The target is keto-hydroxyglutarate-aldolase/keto-deoxy-phosphogluconate aldolase from Bacillota.

Target sequence: MAVVVNGPTKVETIRSIEQMIDIPIIYTVVSLQTEIKERIEAGVDILNVSGGPETAAIVRKIRKTFPNFPIMATGGPTEETVREVIEAGANAITITPPSNGELFKKKMEKYRKSQKD

Starting minibinder, 76 residues: HLSLKILASKEENKDGNVVVDVFGTLTVDGEEYEFWATFEVDKDSDYAETETFEIDDYTIIVAVDSKGTVIIFINR

Backbone model:
Amino acid sequence: MAVVVNGPTKVETIRSIEQMIDIPIIYTVVSLQTEIKERIEAGVDILNVSGGPETAAIVRKIRKTFPNFPIMATGGPTEETVREVIEAGANAITITPPSNGELFKKKMEKYRKSQKD
Amino acid sequence: HLSLKILASKEENKDGNVVVDVFGTLTVDGEEYEFWATFEVDKDSDYAETETFEIDDYTIIVAVDSKGTVIIFINR
């Protein structure tokens, strides 16, 4: 269980929440226009980057300033988007899988059968 | 150099539970490692189903909730 606060949430509000709870505070970043450092100092435990097409670029800029801070990101529906975000330095990826075609299902069935052998 | 490729799909079975297939390829310094799992999550569960993979010096945790949302953690 975690508490999610959005980009406009004031630093003072984050400090108040931190004093009231023992569960992680996640701050959602949609652009770099907000003061991320102050919010980390206020008690944010994880940054959730959800900048659409800008997500990987935002992750990369944050990682340049905060080399070890936990970053999760929305990876998007494609292999390329997930790869870009991980290469930019995210520690976790959130994916909403599409319904897949028959080819992917057949690939998974082959792996299941191979493991039993 | 670290990279990750993920293919995933979800569907609903006849009981309304969520079934998610995940296939991943982790590349570490040019070496590719494949991992996979299938998750069936009770539609009413408040808990994610998880699988853990130890690959090279990394721990990969895949979590799937009752809505079919996938979170993949990469720890070293």
């Amino acid at each position: 269980m975690a508490v999610v606060v959005n980009g406009p949430t004031k630093v003072e509000t984050i400090r108040s929440i931190e004093q009231m709870i023992d569960i992680p505070i996640i701050y959602t970043v949609v652009s770099l226009q907000t003061e991320i450092k102050e919010r980390i100092e206020a008690g944010v435990d994880i940054l959730n980057v959800s900048g659409g097409p800008e997500t990987a670029a935002i992750v990369r800029k944050i990682r340049k300033t905060f080399p070890n801070f936990p970053i999760m990101a929305t990876g998007g529906p494609t292999e390329e988007t997930v790869r870009e975000v991980i290469e930019a330095g995210a520690n976790a990826i959130t994916i909403t899988p599409p319904s897949n075609g028959e080819l992917f299902k057949k690939k998974m069935e082959k792996y299941r059968k191979s493991q039993k052998d | 150099h670290l990279s990750l490729k993920i293919l995933a799909s979800k569907e609903e079975n006849k009981d309304g539970n969520v079934v998610v297939d995940v296939f991943g390829t982790l590349t570490v310094d040019g070496e590719e490692y494949e991992f996979w799992a299938t998750f069936e999550v009770d539609k009413d569960s408040d808990y994610a189903e998880t699988e853990t993979f130890e690959i090279d010096d990394y721990t990969i945790i895949v979590a799937v909730d009752s809505k079919g949302t996938v979170i993949i953690f990469i720890n070293r």

All structures and outcomes described here are computed predictions, and none has been measured in the laboratory.

## Step 1: Positions 21, 70, 72 and 74

The binder takes Asp21→Ala, Val70→Asn, Ile72→Tyr and Ile74→Thr together. Asp21, on strand 2, touches target Phe104 and Met108 and forms a salt bridge with target Arg112. On strand 6, Val70, Ile72 and Ile74 make backbone hydrogen bonds to target Ile95, Ile93 and Asn91, respectively.

The combination is predicted to destabilize the complex severely and is dropped. The variant cannot be placed reliably on the target. Polar or bulky side chains may disturb the pairing of strand 6, though no single substitution can be blamed.

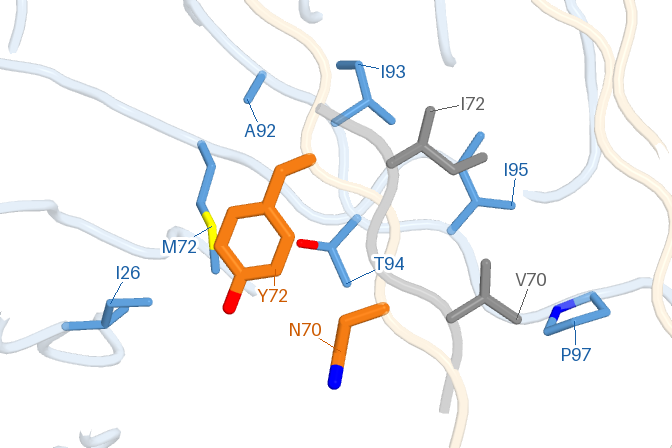
Binder Ile72→Tyr and Val70→Asn, with old side chains in gray, new ones in orange, and target residues including Ile93, Ile95 and Pro97 in blue. The close-ups each come from a single predicted structure, whose polar contacts are dashed; the discussion ignores those that don't recur across predictions.

## Step 2: Positions 4, 9, 10 and 34

This step combines Leu4→Ala, Ser9→Thr and Lys10→Glu on binder strand 1 with Glu34→Leu on strand 3. Leu4 rests against target Ile86, Ser9 against target Phe104 and Lys10 against target Pro97. Lys10 also bonds backbone to backbone with target Pro98, and Glu34 hydrogen-bonds to target Tyr111.

The set is predicted to impair binding, so the starting design stays. No dependable bound structure emerges. Lost hydrophobic bulk at position 4 or the lost hydrogen-bonding group at 34 could contribute.

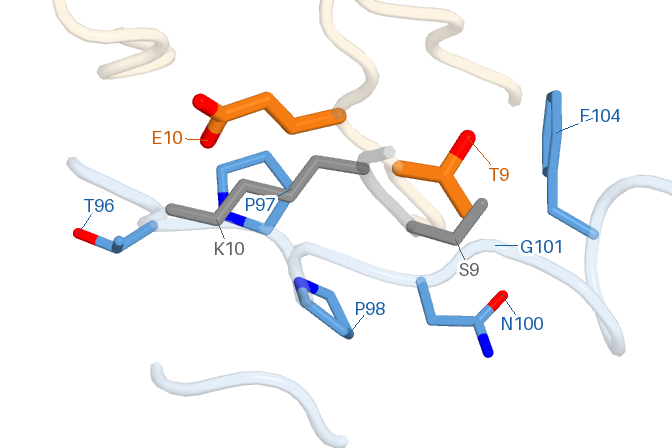
Binder Ser9→Thr and Lys10→Glu beside target Pro97, Pro98 and Phe104.

## Step 3: Position 72

Ile72→Asp is made alone. Binder Ile72 lies in strand 6, its backbone paired with that of target Ile93.

The modelled interface deteriorates sharply, and isoleucine is kept. The variant's position on the target is uncertain. Aspartate has the same backbone groups but is a poor strand former, and its charge is probably costly beside a hydrophobic target strand. A side chain can matter even where the backbone makes the contact.

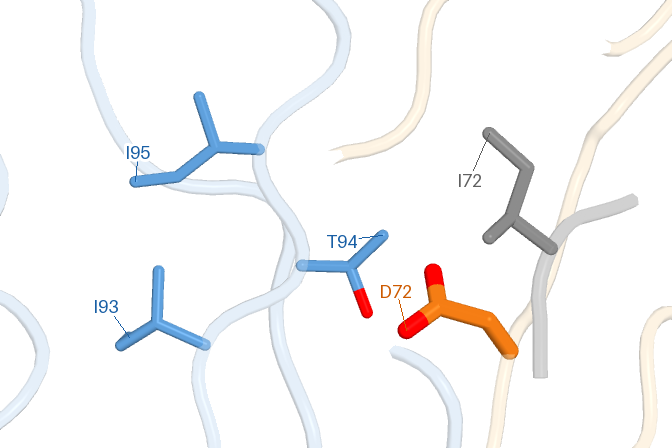
Binder Ile72→Asp alongside target Ile93, Thr94 and Ile95.

## Step 4: Position 7

Leu7→Met alters a residue of binder strand 1 that touches target Glu79 and Phe104.

Predicted binding is essentially unchanged, and leucine stays. Methionine keeps both neighbours and also reaches target Lys107. The two similarly sized hydrophobic side chains seem to do the same job, so an added contact need not be a gain.

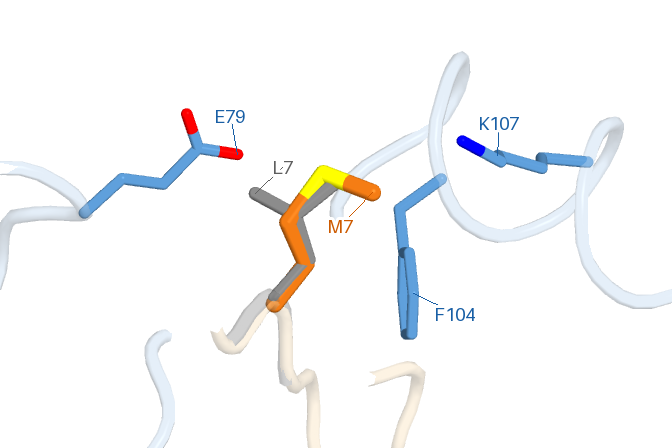
Binder Leu7→Met among target Glu79, Phe104 and Lys107.

## Step 5: Position 38

On binder strand 3, Thr38→Trp replaces a residue that hydrogen-bonds to target Arg112.

The modelled interface is about as good as before, and the substitution is not carried forward. Trp38 finds no lasting target partner. Elsewhere, binder Leu7 gains contact with target Lys107, while binder Trp36 loses target Gln115. The threonine's hydrogen bond appears dispensable.

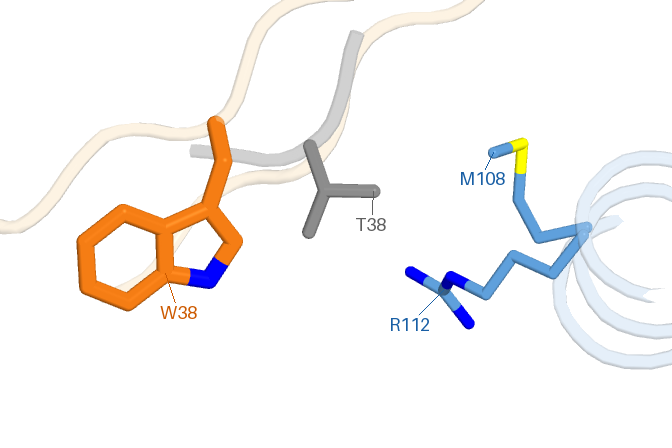
Binder Thr38→Trp with target Met108 and Arg112.

## Step 6: Position 36

Trp36→Gln, also on binder strand 3, exchanges a large ring that lies against Met108, Tyr111 and Gln115 of a target helix.

This is predicted to improve binding, and the variant becomes the best design so far. Gln36 only grazes target Arg112, and binder Asp21 loses its salt bridge to that arginine. These contacts do not explain the gain.

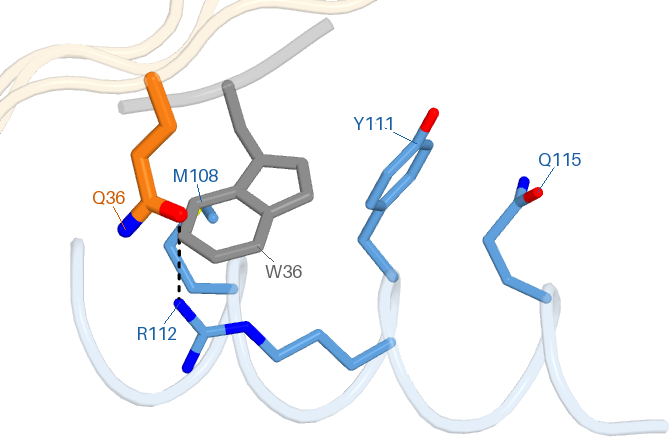
Binder Trp36→Gln near target Met108, Tyr111, Arg112 and Gln115.

## Step 7: Positions 3, 7, 8 and 72

The Gln36 design receives Ser3→Gln, Leu7→Lys, Ala8→Phe and Ile72→Leu. Binder Ser3 touches target Glu87, Leu7 meets target Glu79 and Phe104, Ala8 sits against target Pro97, and Ile72 pairs with the backbone of target Ile93.

Together they are predicted to diminish binding greatly, and none is retained. Without a trustworthy bound arrangement, the cause stays open. Crowding at position 8, charge at 7 and weaker strand preference at 72 are all possible.

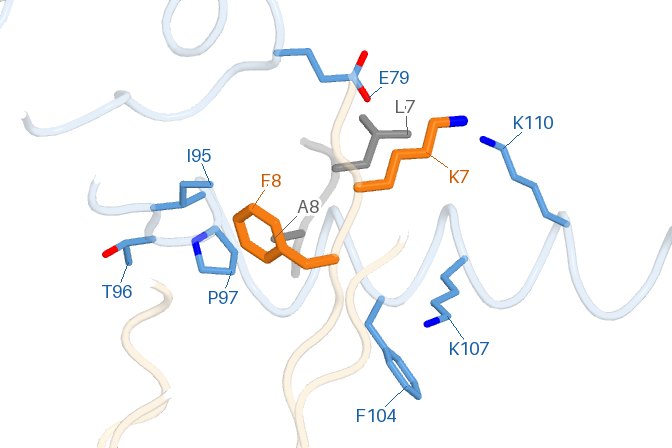
Binder Leu7→Lys and Ala8→Phe with target Glu79, Pro97, Phe104 and Lys107.

## Step 8: Positions 4, 21, 72 and 73

Here the binder carries Leu4→Tyr, Asp21→Phe, Ile72→Glu and Phe73→Ser. Leu4 contacts target Val82 and Ile86, and Asp21 touches target Phe104. Ile72 bonds to the backbone of target Ile93, while Phe73 leans on target Ala92.

The modelled interface deteriorates badly, leaving the best design so far in place. No clear binding mode is found. An acid at position 72 recalls step 3, but the other substitutions may share the responsibility.

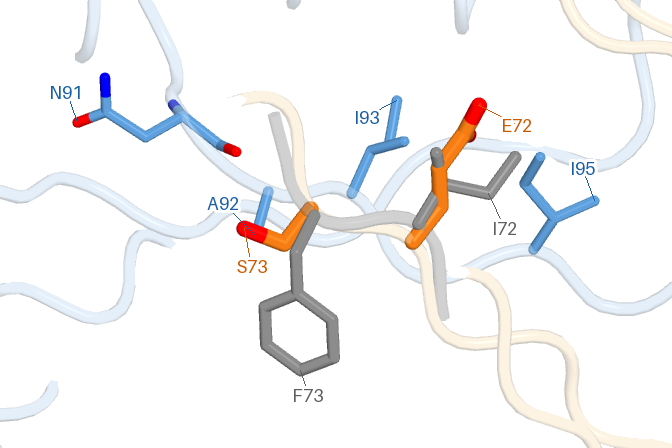
Binder Ile72→Glu and Phe73→Ser, laid onto the earlier design's pose, by target Asn91, Ala92, Ile93 and Ile95.

## Step 9: Position 8

Ala8→Thr enlarges a small side chain on binder strand 1 that touches target Pro97.

The substitution is predicted to destabilize the complex, so alanine remains. Threonine touches the same proline, and the contacts alone give no explanation. Its branched, partly polar side chain may fit less comfortably against the ring than a methyl group does.

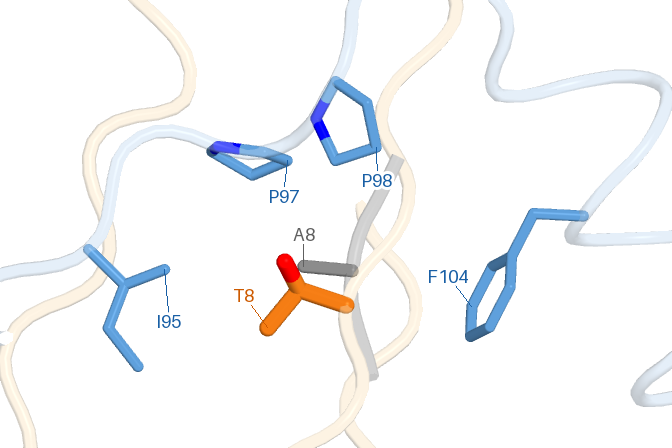
Binder Ala8→Thr near target Ile95, Pro97, Pro98 and Phe104.

## Step 10: Positions 2, 6, 21 and 68

Leu2→Asp, Ile6→Asn, Asp21→Ile and Gly68→Phe enter the binder together. Ile6 nestles against target Val82 and Ile95, and Asp21 against target Phe104. Leu2 brushes target Ile86 and Glu87, while Gly68 skims target Ile95 and Pro97.

This group is predicted to impair binding severely and is discarded. The binder has no well-defined placement. Polar groups at positions 2 and 6 may suit their hydrophobic neighbours poorly, although neither is tested alone.

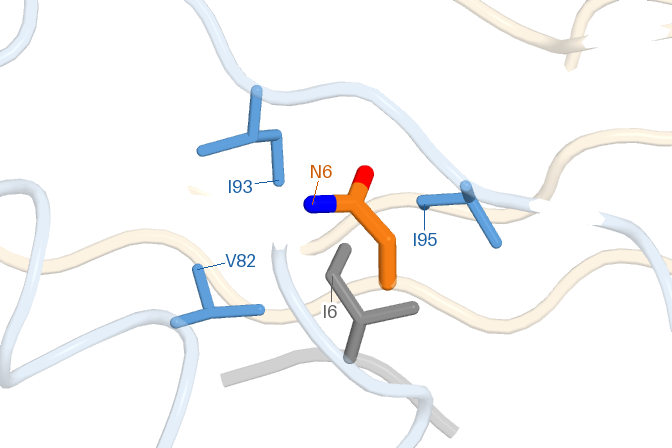
Binder Ile6→Asn with target Val82, Ile93 and Ile95.

## Step 11: Position 3

Ser3→Glu changes a residue on binder strand 1 that touches Glu87 in a target helix.

It is predicted to destabilize the complex strongly, and serine is kept. The new contacts cannot be read with confidence, but repulsion between the two glutamates is a plausible cause. The longer side chain could also be hard to accommodate.

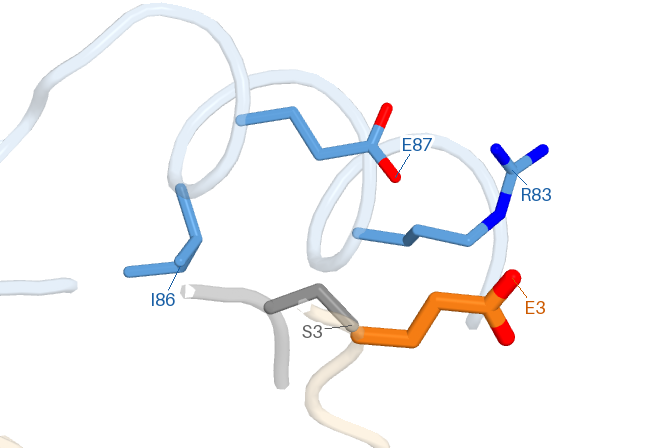
Binder Ser3→Glu beside target Arg83, Ile86 and Glu87.

## Step 12: Position 5

Lys5→Phe puts an aromatic ring on binder strand 1, where lysine lies against target Glu79.

The modelled interface improves, and Phe5 joins Gln36 in the best design so far. The ring keeps the Glu79 contact and also reaches target Tyr111. Binder Leu7 now touches target Lys107, and binder Glu32 hydrogen-bonds to target Gln115. Phenylalanine probably helps by filling space between two helical parts of the target and offering the tyrosine an aromatic partner.

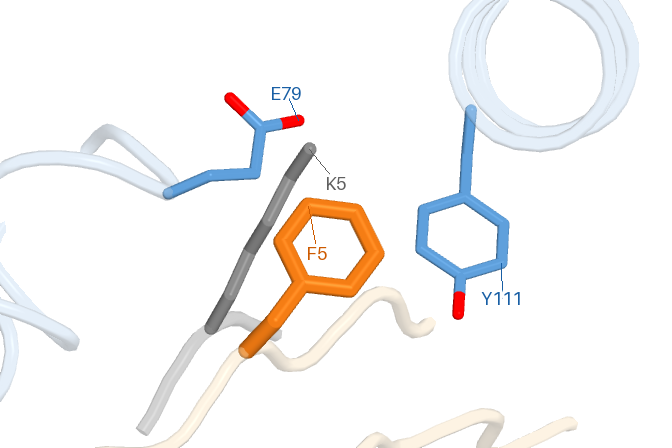
Binder Lys5→Phe with target Glu79 and Tyr111.

## Step 13: Positions 25, 69, 70 and 74

Thr25→Arg on binder strand 2 accompanies Thr69→Ile, Val70→Thr and Ile74→Leu on strand 6. Thr25 hydrogen-bonds to target Tyr111, and Thr69 lightly contacts target Thr94 and Ile95. Val70 and Ile74 pair with the target backbone and touch target Pro97 and Ile86, respectively.

The combination is predicted to diminish binding sharply and is set aside. Its bound geometry is unresolved. Even modest changes in shape or polarity may upset strand 6, but the arginine could equally be responsible.

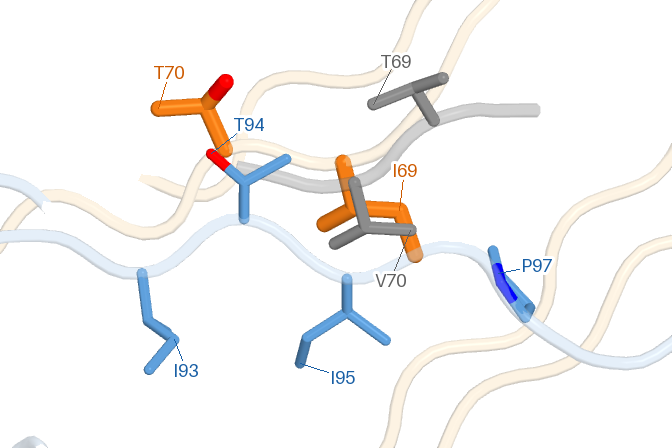
Binder Val70→Thr and Thr69→Ile, superimposed on the earlier design's pose, with target Ile93, Thr94, Ile95 and Pro97.

## Step 14: Position 9

Ser9→Asn lengthens a polar side chain on binder strand 1 that contacts target Phe104.

The substitution is predicted to boost binding and is carried forward. Asn9 still touches Phe104 and adds a hydrogen bond to the backbone of target Asn100, while binder Lys10 gains a backbone hydrogen bond to target Ser99. The amide's longer reach likely helps fasten this end of the strand to the target loop.

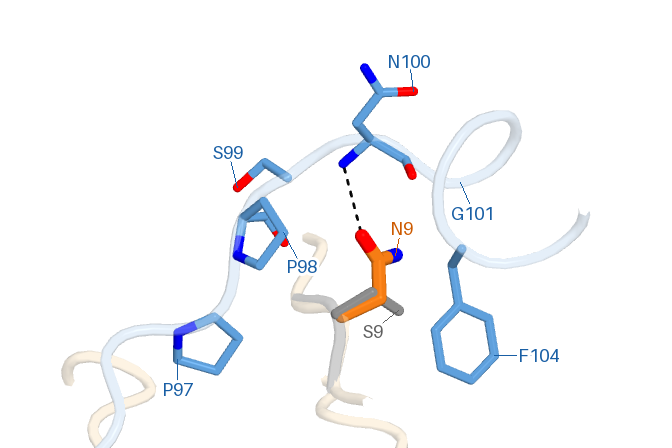
Binder Ser9→Asn near target Ser99, Asn100, Gly101 and Phe104.

## Step 15: Position 6

Ile6→Val trims one carbon from a residue on binder strand 1 that rests on target Ile95.

The predicted stability of the complex holds about level, so isoleucine stays. Valine maintains the Ile95 contact, suggesting that either branched hydrophobic side chain serves here.

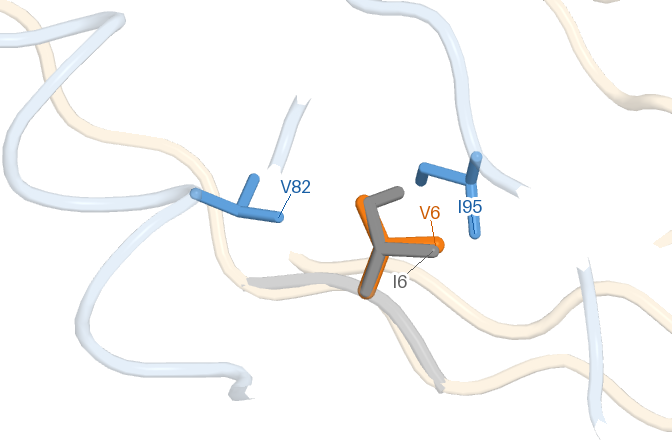
Binder Ile6→Val next to target Val82 and Ile95.

## Step 16: Position 36

Gln36→Trp restores the starting residue on binder strand 3. In the best design so far, the glutamine has no persistent contact with the target.

The reversal is predicted to impair binding greatly, and glutamine is retained. The direction agrees with step 6, but the variant yields no reliable complex from which to read a reason.

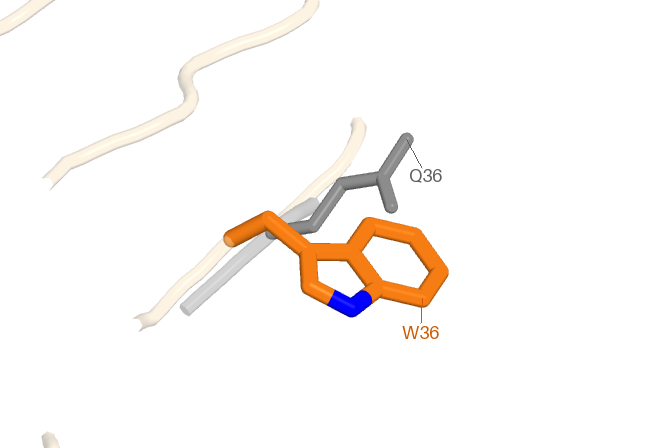
Binder Gln36→Trp, with no target residue close enough to be drawn.

## Step 17: Position 7

Leu7→Gln places an amide on binder strand 1, where leucine now contacts target Glu79, Phe104, Lys107 and Met108.

The modelled interface deteriorates markedly, so leucine stays. Gln7 holds no steady contact. Binder Phe5 also loses target Tyr111, and the hydrogen bonds gained in step 14 disappear. Since methionine is tolerated here, hydrophobic packing at position 7 seems to seat the surrounding strand.

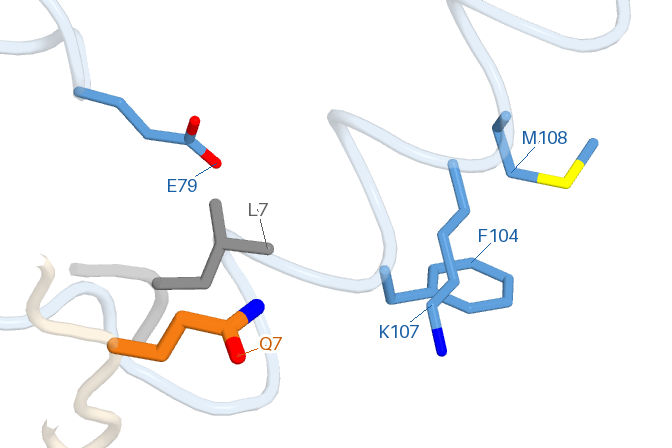
Binder Leu7→Gln with target Glu79, Phe104, Lys107 and Met108.

## Step 18: Position 4

Leu4→Val shortens a side chain on binder strand 1 that meets target Val82 and Ile86.

This is predicted to destabilize the complex severely and is not adopted. How the variant would sit on the target is unclear. Valine branches closer to the backbone and may fall short of the helix, so hydrophobicity alone seems insufficient here.

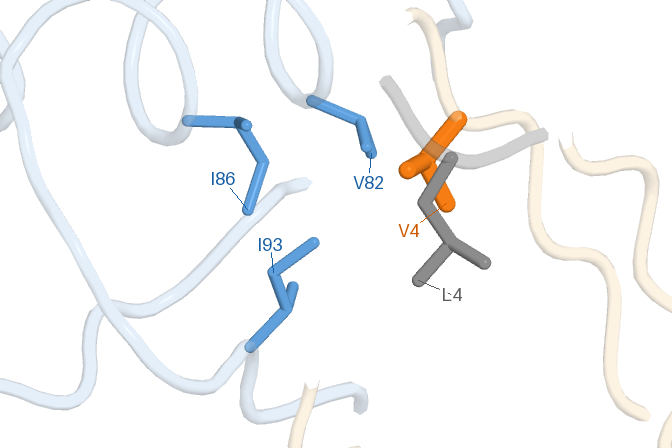
Binder Leu4→Val near target Val82, Ile86 and Ile93.

## Step 19: Positions 10, 25, 36 and 63

The binder takes Lys10→Gln, Thr25→Val, Gln36→Trp and Ala63→Glu. Lys10 touches target Pro97 and Ser99, and its backbone hydrogen-bonds to target Pro98 and Ser99. Thr25 hydrogen-bonds to target Tyr111. Neither Gln36 nor Ala63, on strand 5, has a consistent target partner.

The set is predicted to stabilize the complex, and all four substitutions are kept. Gln10 preserves the lysine's contacts and adds a hydrogen bond to the backbone of target Pro97. Val25 trades the hydrogen bond for nonpolar contact with target Tyr111, while Trp36 and Glu63 make no sustained contact. Either new interaction could help, but none of the substitutions is isolated. Trp36, very costly alone in step 16, is tolerated in this company for reasons the contacts do not reveal.

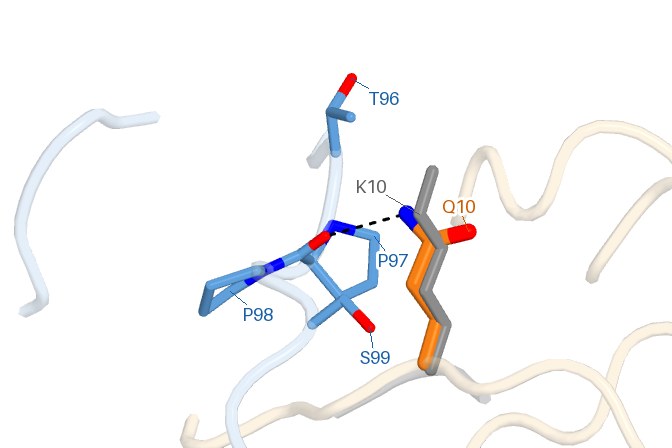
Binder Lys10→Gln along target Thr96, Pro97, Pro98 and Ser99.

## The resulting design

The best design overall comes from step 19. It differs from the start by Lys5→Phe, Ser9→Asn, Lys10→Gln, Thr25→Val and Ala63→Glu. Together these are predicted to improve binding greatly, and the interface is modelled with confidence.

Final sequence: HLSLFILANQEENKDGNVVVDVFGVLTVDGEEYEFWATFEVDKDSDYAETETFEIDDYTIIVEVDSKGTVIIFINR

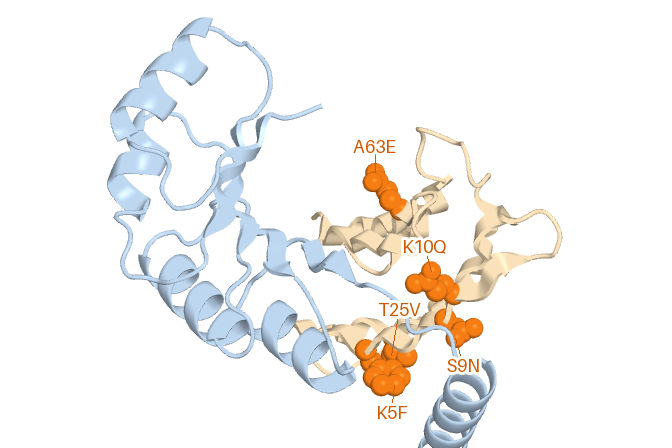
The whole final complex, with the target in pale blue, the binder in pale orange and side chains that differ from the start as orange spheres.

## What this target wants from a binder

The predictions favor an interface carried by binder strands 1 and 6. On strand 6, Val70, Ile72 and Ile74 pair with the backbone of target Ile95, Ile93 and Asn91, and hydrophobic, strand-forming side chains appear the safest choice.

On strand 1, they favor leucine at position 4 against target Ile86, phenylalanine at 5 reaching target Tyr111, and isoleucine or valine at 6 against target Ile95. Leucine or methionine suits position 7 beside target Phe104, and a small alanine suits 8 against target Pro97. The target loop offers backbone partners for amides at binder positions 9 and 10, though only Asn9 is supported by a single substitution. Binder Phe23, Val25 and Glu34 cover the helix around target Tyr111, while the preference at binder position 36 depends on the surrounding sequence.

The clearest things to avoid in the binder are an acid at 3 or 72, a polar side chain at 7, a shorter one at 4 and threonine at 8.